# Designing a minibinder against a bacterial SRPBCC family protein

The target is an SRPBCC family protein from bacteria.

Target sequence: MDVSLEYYTKSHCISVKKKINGSREDVWELISKPSNLELFHPFCKSNKTIKWPGVGSIDELIYLNNFKLVREFFKWKKNEGYQLLIGRKGGRKSLVVWEIIKESKDIFLSITVYPHIFRDKPKIISFLPYLFIVKPNMKRYLENVINGLNWHLMHSKPVPKNLFGKHKWFSNLN

Starting binder sequence: SQAEKAKEMQEVLARIAKKDKDFERSAKRIAKEFGSEDETEDLVEVLEEADEVADSPELEDVLEETVELAEDFLKGPEKLF

Backbone model:
Amino acid sequence: MDVSLEYYTKSHCISVKKKINGSREDVWELISKPSNLELFHPFCKSNKTIKWPGVGSIDELIYLNNFKLVREFFKWKKNEGYQLLIGRKGGRKSLVVWEIIKESKDIFLSITVYPHIFRDKPKIISFLPYLFIVKPNMKRYLENVINGLNWHLMHSKPVPKNLFGKHKWFSNLN
Amino acid sequence: SQAEKAKEMQEVLARIAKKDKDFERSAKRIAKEFGSEDETEDLVEVLEEADEVADSPELEDVLEETVELAEDFLKGPEKLF
């Protein structure tokens, strides 16, 4: 799969970078496992692989409220991270970049999302909804995903669902 | 809360629709509260584009689409993905 990053990175994104209490190799081993989101993603109901591992991997993520996304991996670098397109089946695709970063003695995990809607809509229409609604909701979501990864590395157990609070977009609020 | 933020956005849009003479001052206030310095230029650009449209009949259509998009995001992630 040949993916032009310039096309996907022209629009607003949401990015979180947090320190990991583990080695670069610990993070990579975890995020490269089949069905890994079931281990650490606090809003994951199920994470089933269609094709795994490496470039060309495909999996499905079903959130706690049954919202379903498909991930298609087109860049895969051992101990460094991966890049993927995410979207609903048959729908437009958003870019996601996972990076394992070493700064001095510390290991960080960075997750960046480039939603397709901010490429599809003129900035005059989309910027205020992005700034006031999408950015804070997505930042909280991404922070909780990385918090789940840290929790899993510490406890060696699947992260409890909603451990860091429910999310209006991805949890059942009932 | 997301509901409080949505109300603030609607209030800002109403001020823009009434042709707030100091769009740059409004942009800086919003960016200071919710955004970063890096996003201040994007907000200024948006407000300048809104000012250009403010002298045409299309402004109300732009604001309506903005509000509809915001409401869709408040309901769930489907429009985002």

Every structure and outcome here comes from computation, so the verdicts reflect predictions rather than measured affinities.

## Trial 1: Valine in place of Ser36

Valine in place of Ser36 is predicted to make the binder hold the target better. In the loop after the binder's second helix, serine has no consistent partner, whereas valine rests against the target's Leu131. Pairing these nonpolar side chains probably helps, although the binder's first helix also gains contacts with target Leu128, Phe132 and Ile133. This design becomes the template, the basis for subsequent mutations.

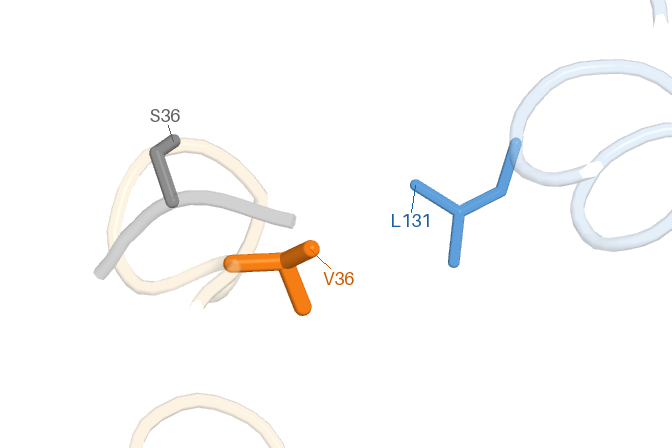
Valine in place of Ser36 beside target Leu131, with the old side chain gray, the new one orange and target residues blue. Throughout, dashed lines are the polar contacts of just the one model drawn; the text goes by what most predictions agree on, which may be fewer bonds.

## Trial 2: Glutamate in place of Asp38

By the model's reckoning, the variant with glutamate in place of Asp38 binds about as well as the template. Either acid forms a salt bridge from this loop to the target's Lys135, whose flexible side chain can presumably accommodate both lengths. The template keeps aspartate.

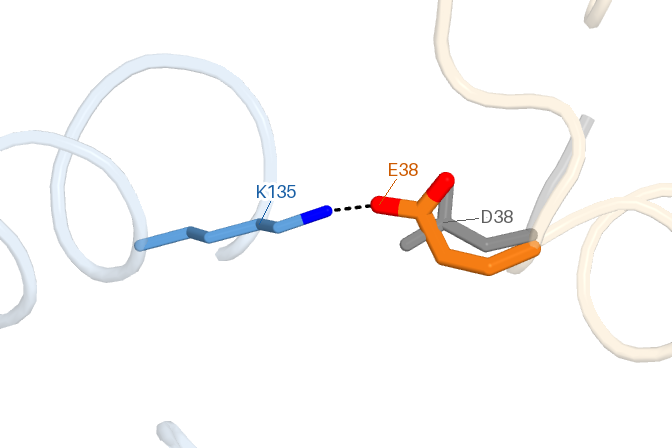
Glutamate in place of Asp38, with target Lys135.

## Trial 3: Tyrosine in place of Leu13, lysine in place of Ala70

Tyrosine in place of Leu13, together with lysine in place of Ala70, sharply weakens predicted affinity. On the first helix, tyrosine keeps leucine's contact with target Leu128 and adds a hydrogen bond to the backbone of target Ile124. On the fourth, lysine trades alanine's contact with target Pro129 for one with Ile133.

The binder's Gln2 and Lys5 also lose their hold around target Phe132 and Ile133. Extra bulk or charge may unsettle this nonpolar surface, but neither mutation can be blamed individually. Both are dropped.

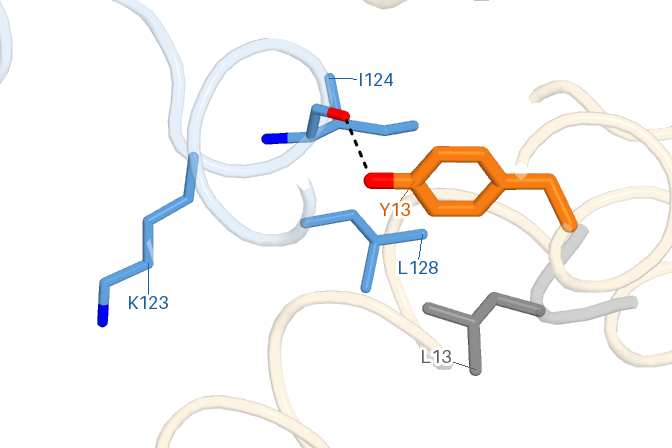
Tyrosine in place of Leu13, with target Lys123, Ile124 and Leu128.

## Trial 4: Lysine in place of Pro77

Lysine in place of Pro77 makes the binder a poorer partner in the prediction. Proline, in the binder's C-terminal tail, nestles against the target's aromatic Phe67, Trp169 and Phe170, while lysine reaches only Trp169. A compact, rigid ring seems to suit this spot better than a flexible, charged chain. Proline stays.

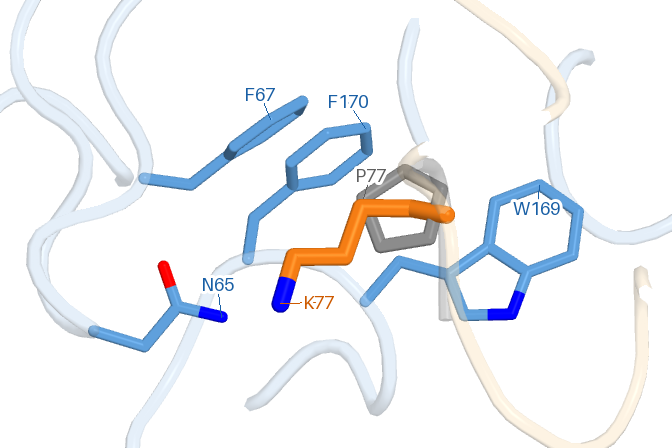
Lysine in place of Pro77, with target Asn65, Phe67, Trp169 and Phe170.

## Trial 5: Alanine in place of Glu78

The model rates the variant with alanine in place of Glu78 about level with the template. This tail position loses its contact with target Phe67, but its backbone still hydrogen-bonds to target Arg88. Backbone bonds can survive the shortening of a side chain, and the glutamate itself appears to add little. The template is unchanged.

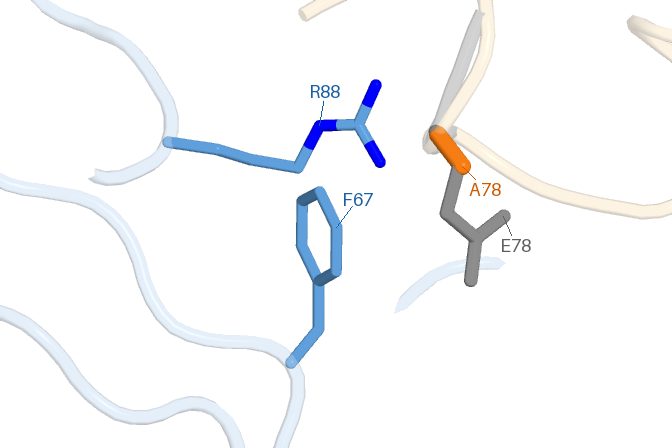
Alanine in place of Glu78, with target Phe67 and Arg88.

## Trial 6: Isoleucine in place of Val53

Isoleucine in place of Val53 lowers computed affinity. Both residues merely graze target Ile124 from the third helix, so the local contacts don't explain the result. Elsewhere, binder Lys5 and Met9 lose target Phe132, and binder Glu49 loses a hydrogen bond to the backbone of target Lys123. Perhaps the larger side chain nudges the helices apart. Valine is retained.

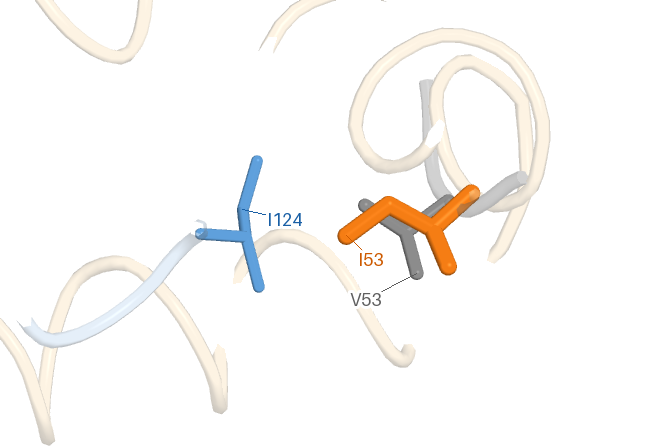
Isoleucine in place of Val53, with target Ile124.

## Trial 7: Alanine in place of Glu8, aspartate in place of Glu64

With alanine in place of Glu8 and aspartate in place of Glu64, the binder is expected to bind much as before. These positions, on the first and fourth helices, make no lasting contact with the target before or after, which likely explains the indifference. Neither mutation is kept.

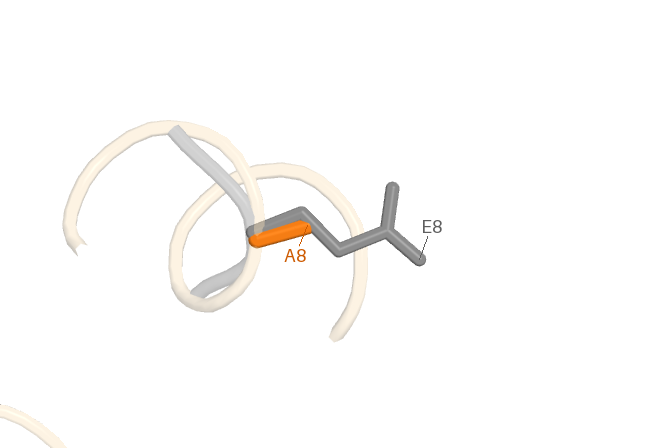
Alanine in place of Glu8, with no target residue near enough to draw.

## Trial 8: Proline in place of Asp42

In the model, the variant with proline in place of Asp42 is about as good a binder as the template. Aspartate hydrogen-bonds to target His12 and forms a salt bridge with target Lys123. Proline gives up both interactions but still lies against target His12 and Phe127, while binder Val46 gains contact with target Ile124.

The charge therefore looks dispensable. Proline often breaks helices, but this position is near the start of the third, where the ring is more easily tolerated. The template keeps aspartate.

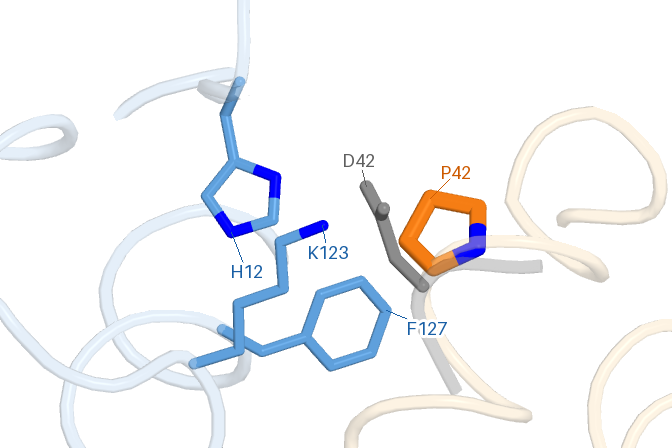
Proline in place of Asp42, with target His12, Lys123 and Phe127.

## Trial 9: Methionine in place of Leu80

Methionine in place of Leu80 leaves predicted affinity roughly as it is. Leucine reaches from the tail into a nonpolar pocket formed by target Pro115, Phe118, Val134, Met138 and Trp169. Methionine keeps these contacts except Phe118, and its backbone hydrogen-bonds to target His116. The pocket apparently accepts either similarly sized hydrophobic residue, and leucine remains.

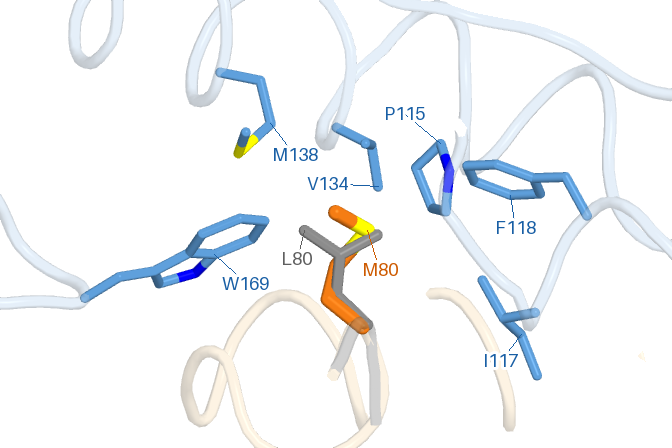
Methionine in place of Leu80, with target Pro115, Ile117, Phe118, Val134, Met138 and Trp169.

## Trial 10: Alanine in place of Glu8, glutamate in place of Asp38

Combining alanine in place of Glu8 with glutamate in place of Asp38 makes no real difference to modelled binding. Binder position 8 still has no regular partner, and position 38 preserves the salt bridge to target Lys135. That matches their earlier appearances, and the template stands.

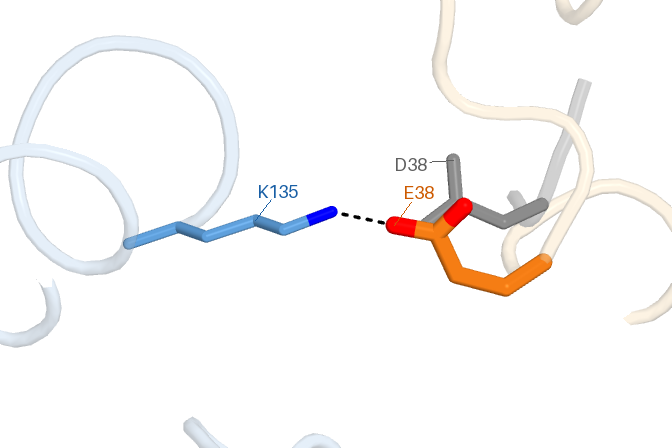
Glutamate in place of Asp38, with target Lys135.

## Trial 11: Leucine in place of Ala6, serine in place of Val36

By the model's estimate, the variant with leucine in place of Ala6 and serine in place of Val36 is a stronger binder than the template. From the first helix, alanine touches target Leu128 and Phe132. Leucine extends that coverage to Pro129 and Ile133, plausibly shielding more of this greasy patch from water. The restored serine now meets target Leu131, as valine did, and binder Phe34 gains contacts with target Leu131 and Phe132.

Both mutations enter the template. Because serine reverses the first trial, this design differs from the start only by Leu6, which points to leucine as the source of the gain. Whether valine would help alongside it is untested.

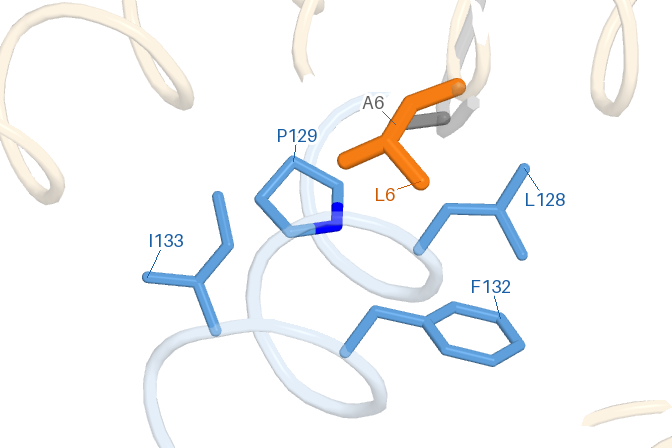
Leucine in place of Ala6, with target Leu128, Pro129, Phe132 and Ile133.

## Trial 12: Tyrosine in place of Asp42

Tyrosine in place of Asp42 greatly reduces predicted affinity. It keeps the hydrogen bond to target His12 and the contacts with Lys123 and Phe127, but cannot form the salt bridge. Since proline shed that bridge harmlessly on the earlier template, bulk is the likelier problem. Binder Leu6 loses target Pro129 and binder Ser36 loses target Leu131, consistent with a shifted fit. Aspartate stays.

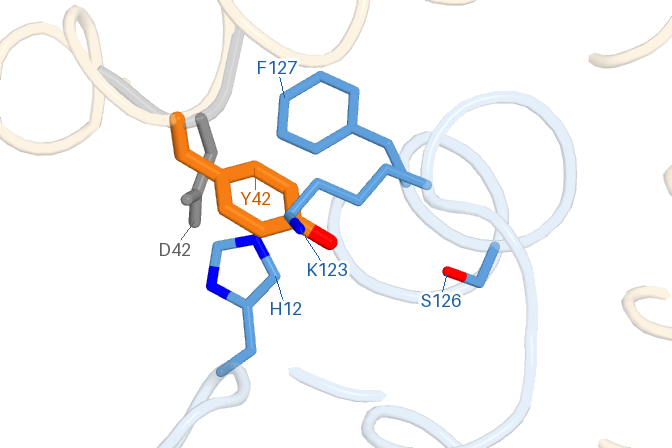
Tyrosine in place of Asp42, with target His12, Lys123, Ser126 and Phe127.

## Trial 13: Aspartate in place of Glu39, glutamine in place of Leu43

Aspartate in place of Glu39, along with glutamine in place of Leu43, makes modelled binding far worse. The shorter loop acid retains its hydrogen bond to target Tyr130 and salt bridge to Lys135, but no longer lies against the tyrosine. On the third helix, glutamine still meets target Phe127, offering a polar amide where leucine offered hydrocarbon.

Binder Leu6 also loses target Leu128, Pro129 and Phe132. Poorer nonpolar packing is a plausible cause, though the two mutations cannot be separated. Both are discarded.

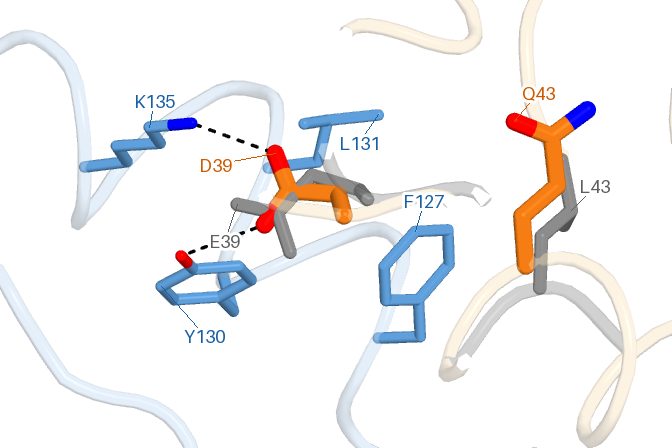
Aspartate in place of Glu39 and glutamine in place of Leu43, with target Phe127, Tyr130, Leu131 and Lys135.

## Trial 14: Tryptophan in place of Leu6, arginine in place of Lys79

The model finds the variant with tryptophan in place of Leu6 and arginine in place of Lys79 a much weaker binder than the template. Tryptophan only brushes target Ile133 and abandons the rest of leucine's patch, suggesting it is too large to fit. In the tail, lysine leans on target Ile117, whereas arginine ends up near the likewise positive target Lys121. Lost packing and repulsion could each contribute, and neither mutation is adopted.

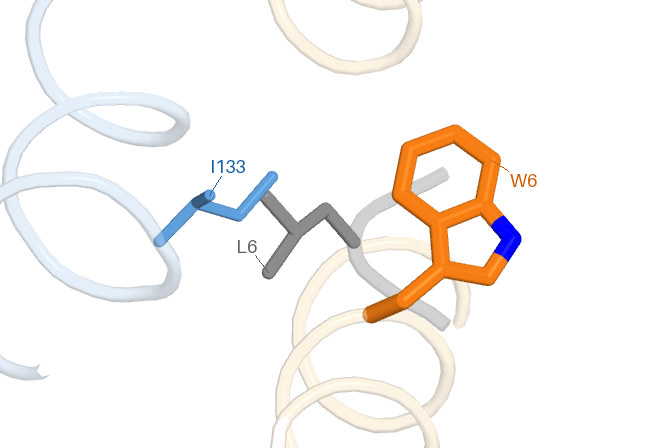
Tryptophan in place of Leu6 near target Ile133, with the old binder superimposed on the new pose.

## Trial 15: Isoleucine in place of Leu6, tyrosine in place of Phe73

Isoleucine in place of Leu6, paired with tyrosine in place of Phe73, cuts computed affinity steeply. Isoleucine branches closer to the backbone than leucine and contacts only target Ile133. On the fourth helix, tyrosine keeps target Ile117, Pro129 and Val134 and the backbone hydrogen bond to Trp169, but loses Phe118.

An altered shape at one site or a hydroxyl in nonpolar surroundings at the other could be responsible. The template keeps both original residues.

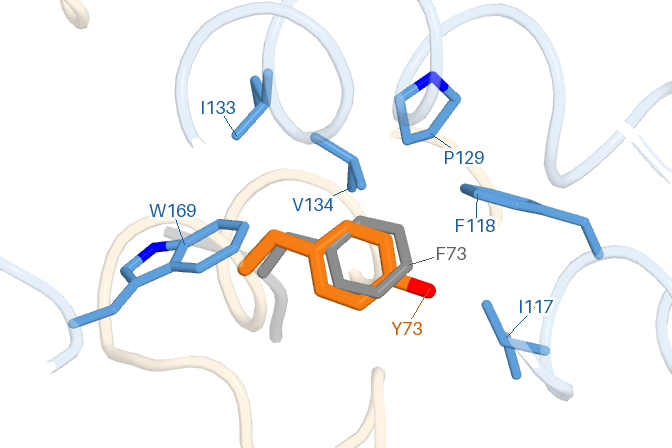
Tyrosine in place of Phe73, with target Ile117, Phe118, Pro129, Ile133, Val134 and Trp169.

## Trial 16: Glutamate in place of Gln2

With glutamate in place of Gln2, the binder is predicted to bind about the same. Glutamine, at the tip of the first helix, hydrogen-bonds to the backbone of target Phe132 and touches Ile133. Glutamate lacks the amide donor and only skims these residues, so the interactions seem to matter little. Glutamine is kept.

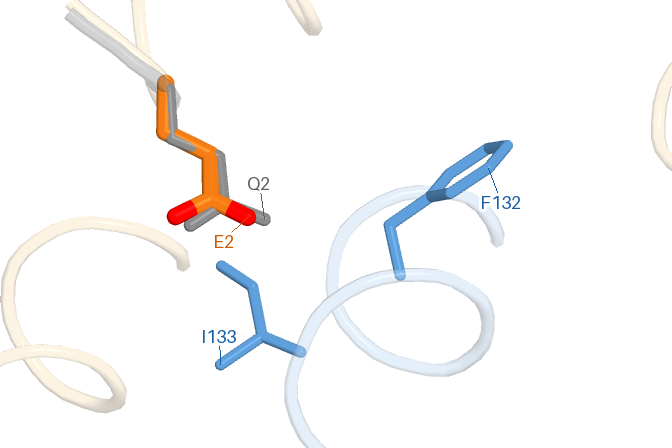
Glutamate in place of Gln2, with target Phe132 and Ile133.

## Trial 17: Leucine in place of Pro77

By the model's reckoning, the variant with leucine in place of Pro77 is a far weaker binder than the template. Leucine still contacts target Phe67, Trp169 and Phe170, so those contacts alone don't explain the drop. Farther away, binder Glu45 and Glu49 lose interactions with target Lys123. Since lysine also fared poorly here, proline's ring may be needed to shape the tail. It remains in place.

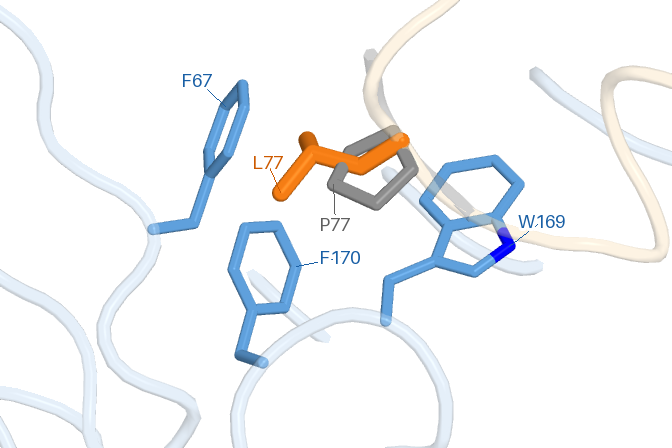
Leucine in place of Pro77, with target Phe67, Trp169 and Phe170.

## The final design

The best design comes from trial 11. Its only net mutation is leucine in place of Ala6, yet it is predicted to bind far better than the start, and its interface is modelled with confidence.

Final binder sequence: SQAEKLKEMQEVLARIAKKDKDFERSAKRIAKEFGSEDETEDLVEVLEEADEVADSPELEDVLEETVELAEDFLKGPEKLF

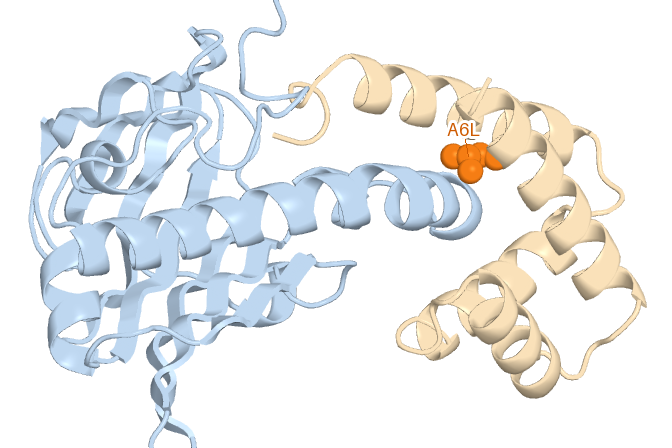
The final complex, with the target pale blue, the binder pale orange and the side chain that differs from the start shown as orange spheres.

## What this target wants from a binder

The predictions favor well-fitted nonpolar side chains along the target's helical stretch from Ile124 to Val134. The clearest case is binder Leu6, covering target Leu128, Pro129, Phe132 and Ile133. Alanine does less well, and designs with tryptophan or isoleucine there fare badly, though each carries a second mutation. Binder Leu13, Phe34, Leu43, Val46, Ala70 and Phe73 continue this hydrophobic surface, but none is tested alone.

In the binder's tail, the predictions favor proline at 77 against the target's aromatic cluster, and leucine or methionine at 80. The untested Phe81 sits against target Phe67, Leu69, Ile86 and Met138.

Binder acids at 38, 39, 42 and 45 meet target Lys135 and Lys123. Either acid serves at 38, while compactness seems to matter more than charge at 42. The side chains at 2, 8, 64 and 78 tolerate the mutations tried.

The predictions argue against replacing Pro77, adding bulk at 42 or 53 and, more tentatively, bringing polar groups into the hydrophobic surface.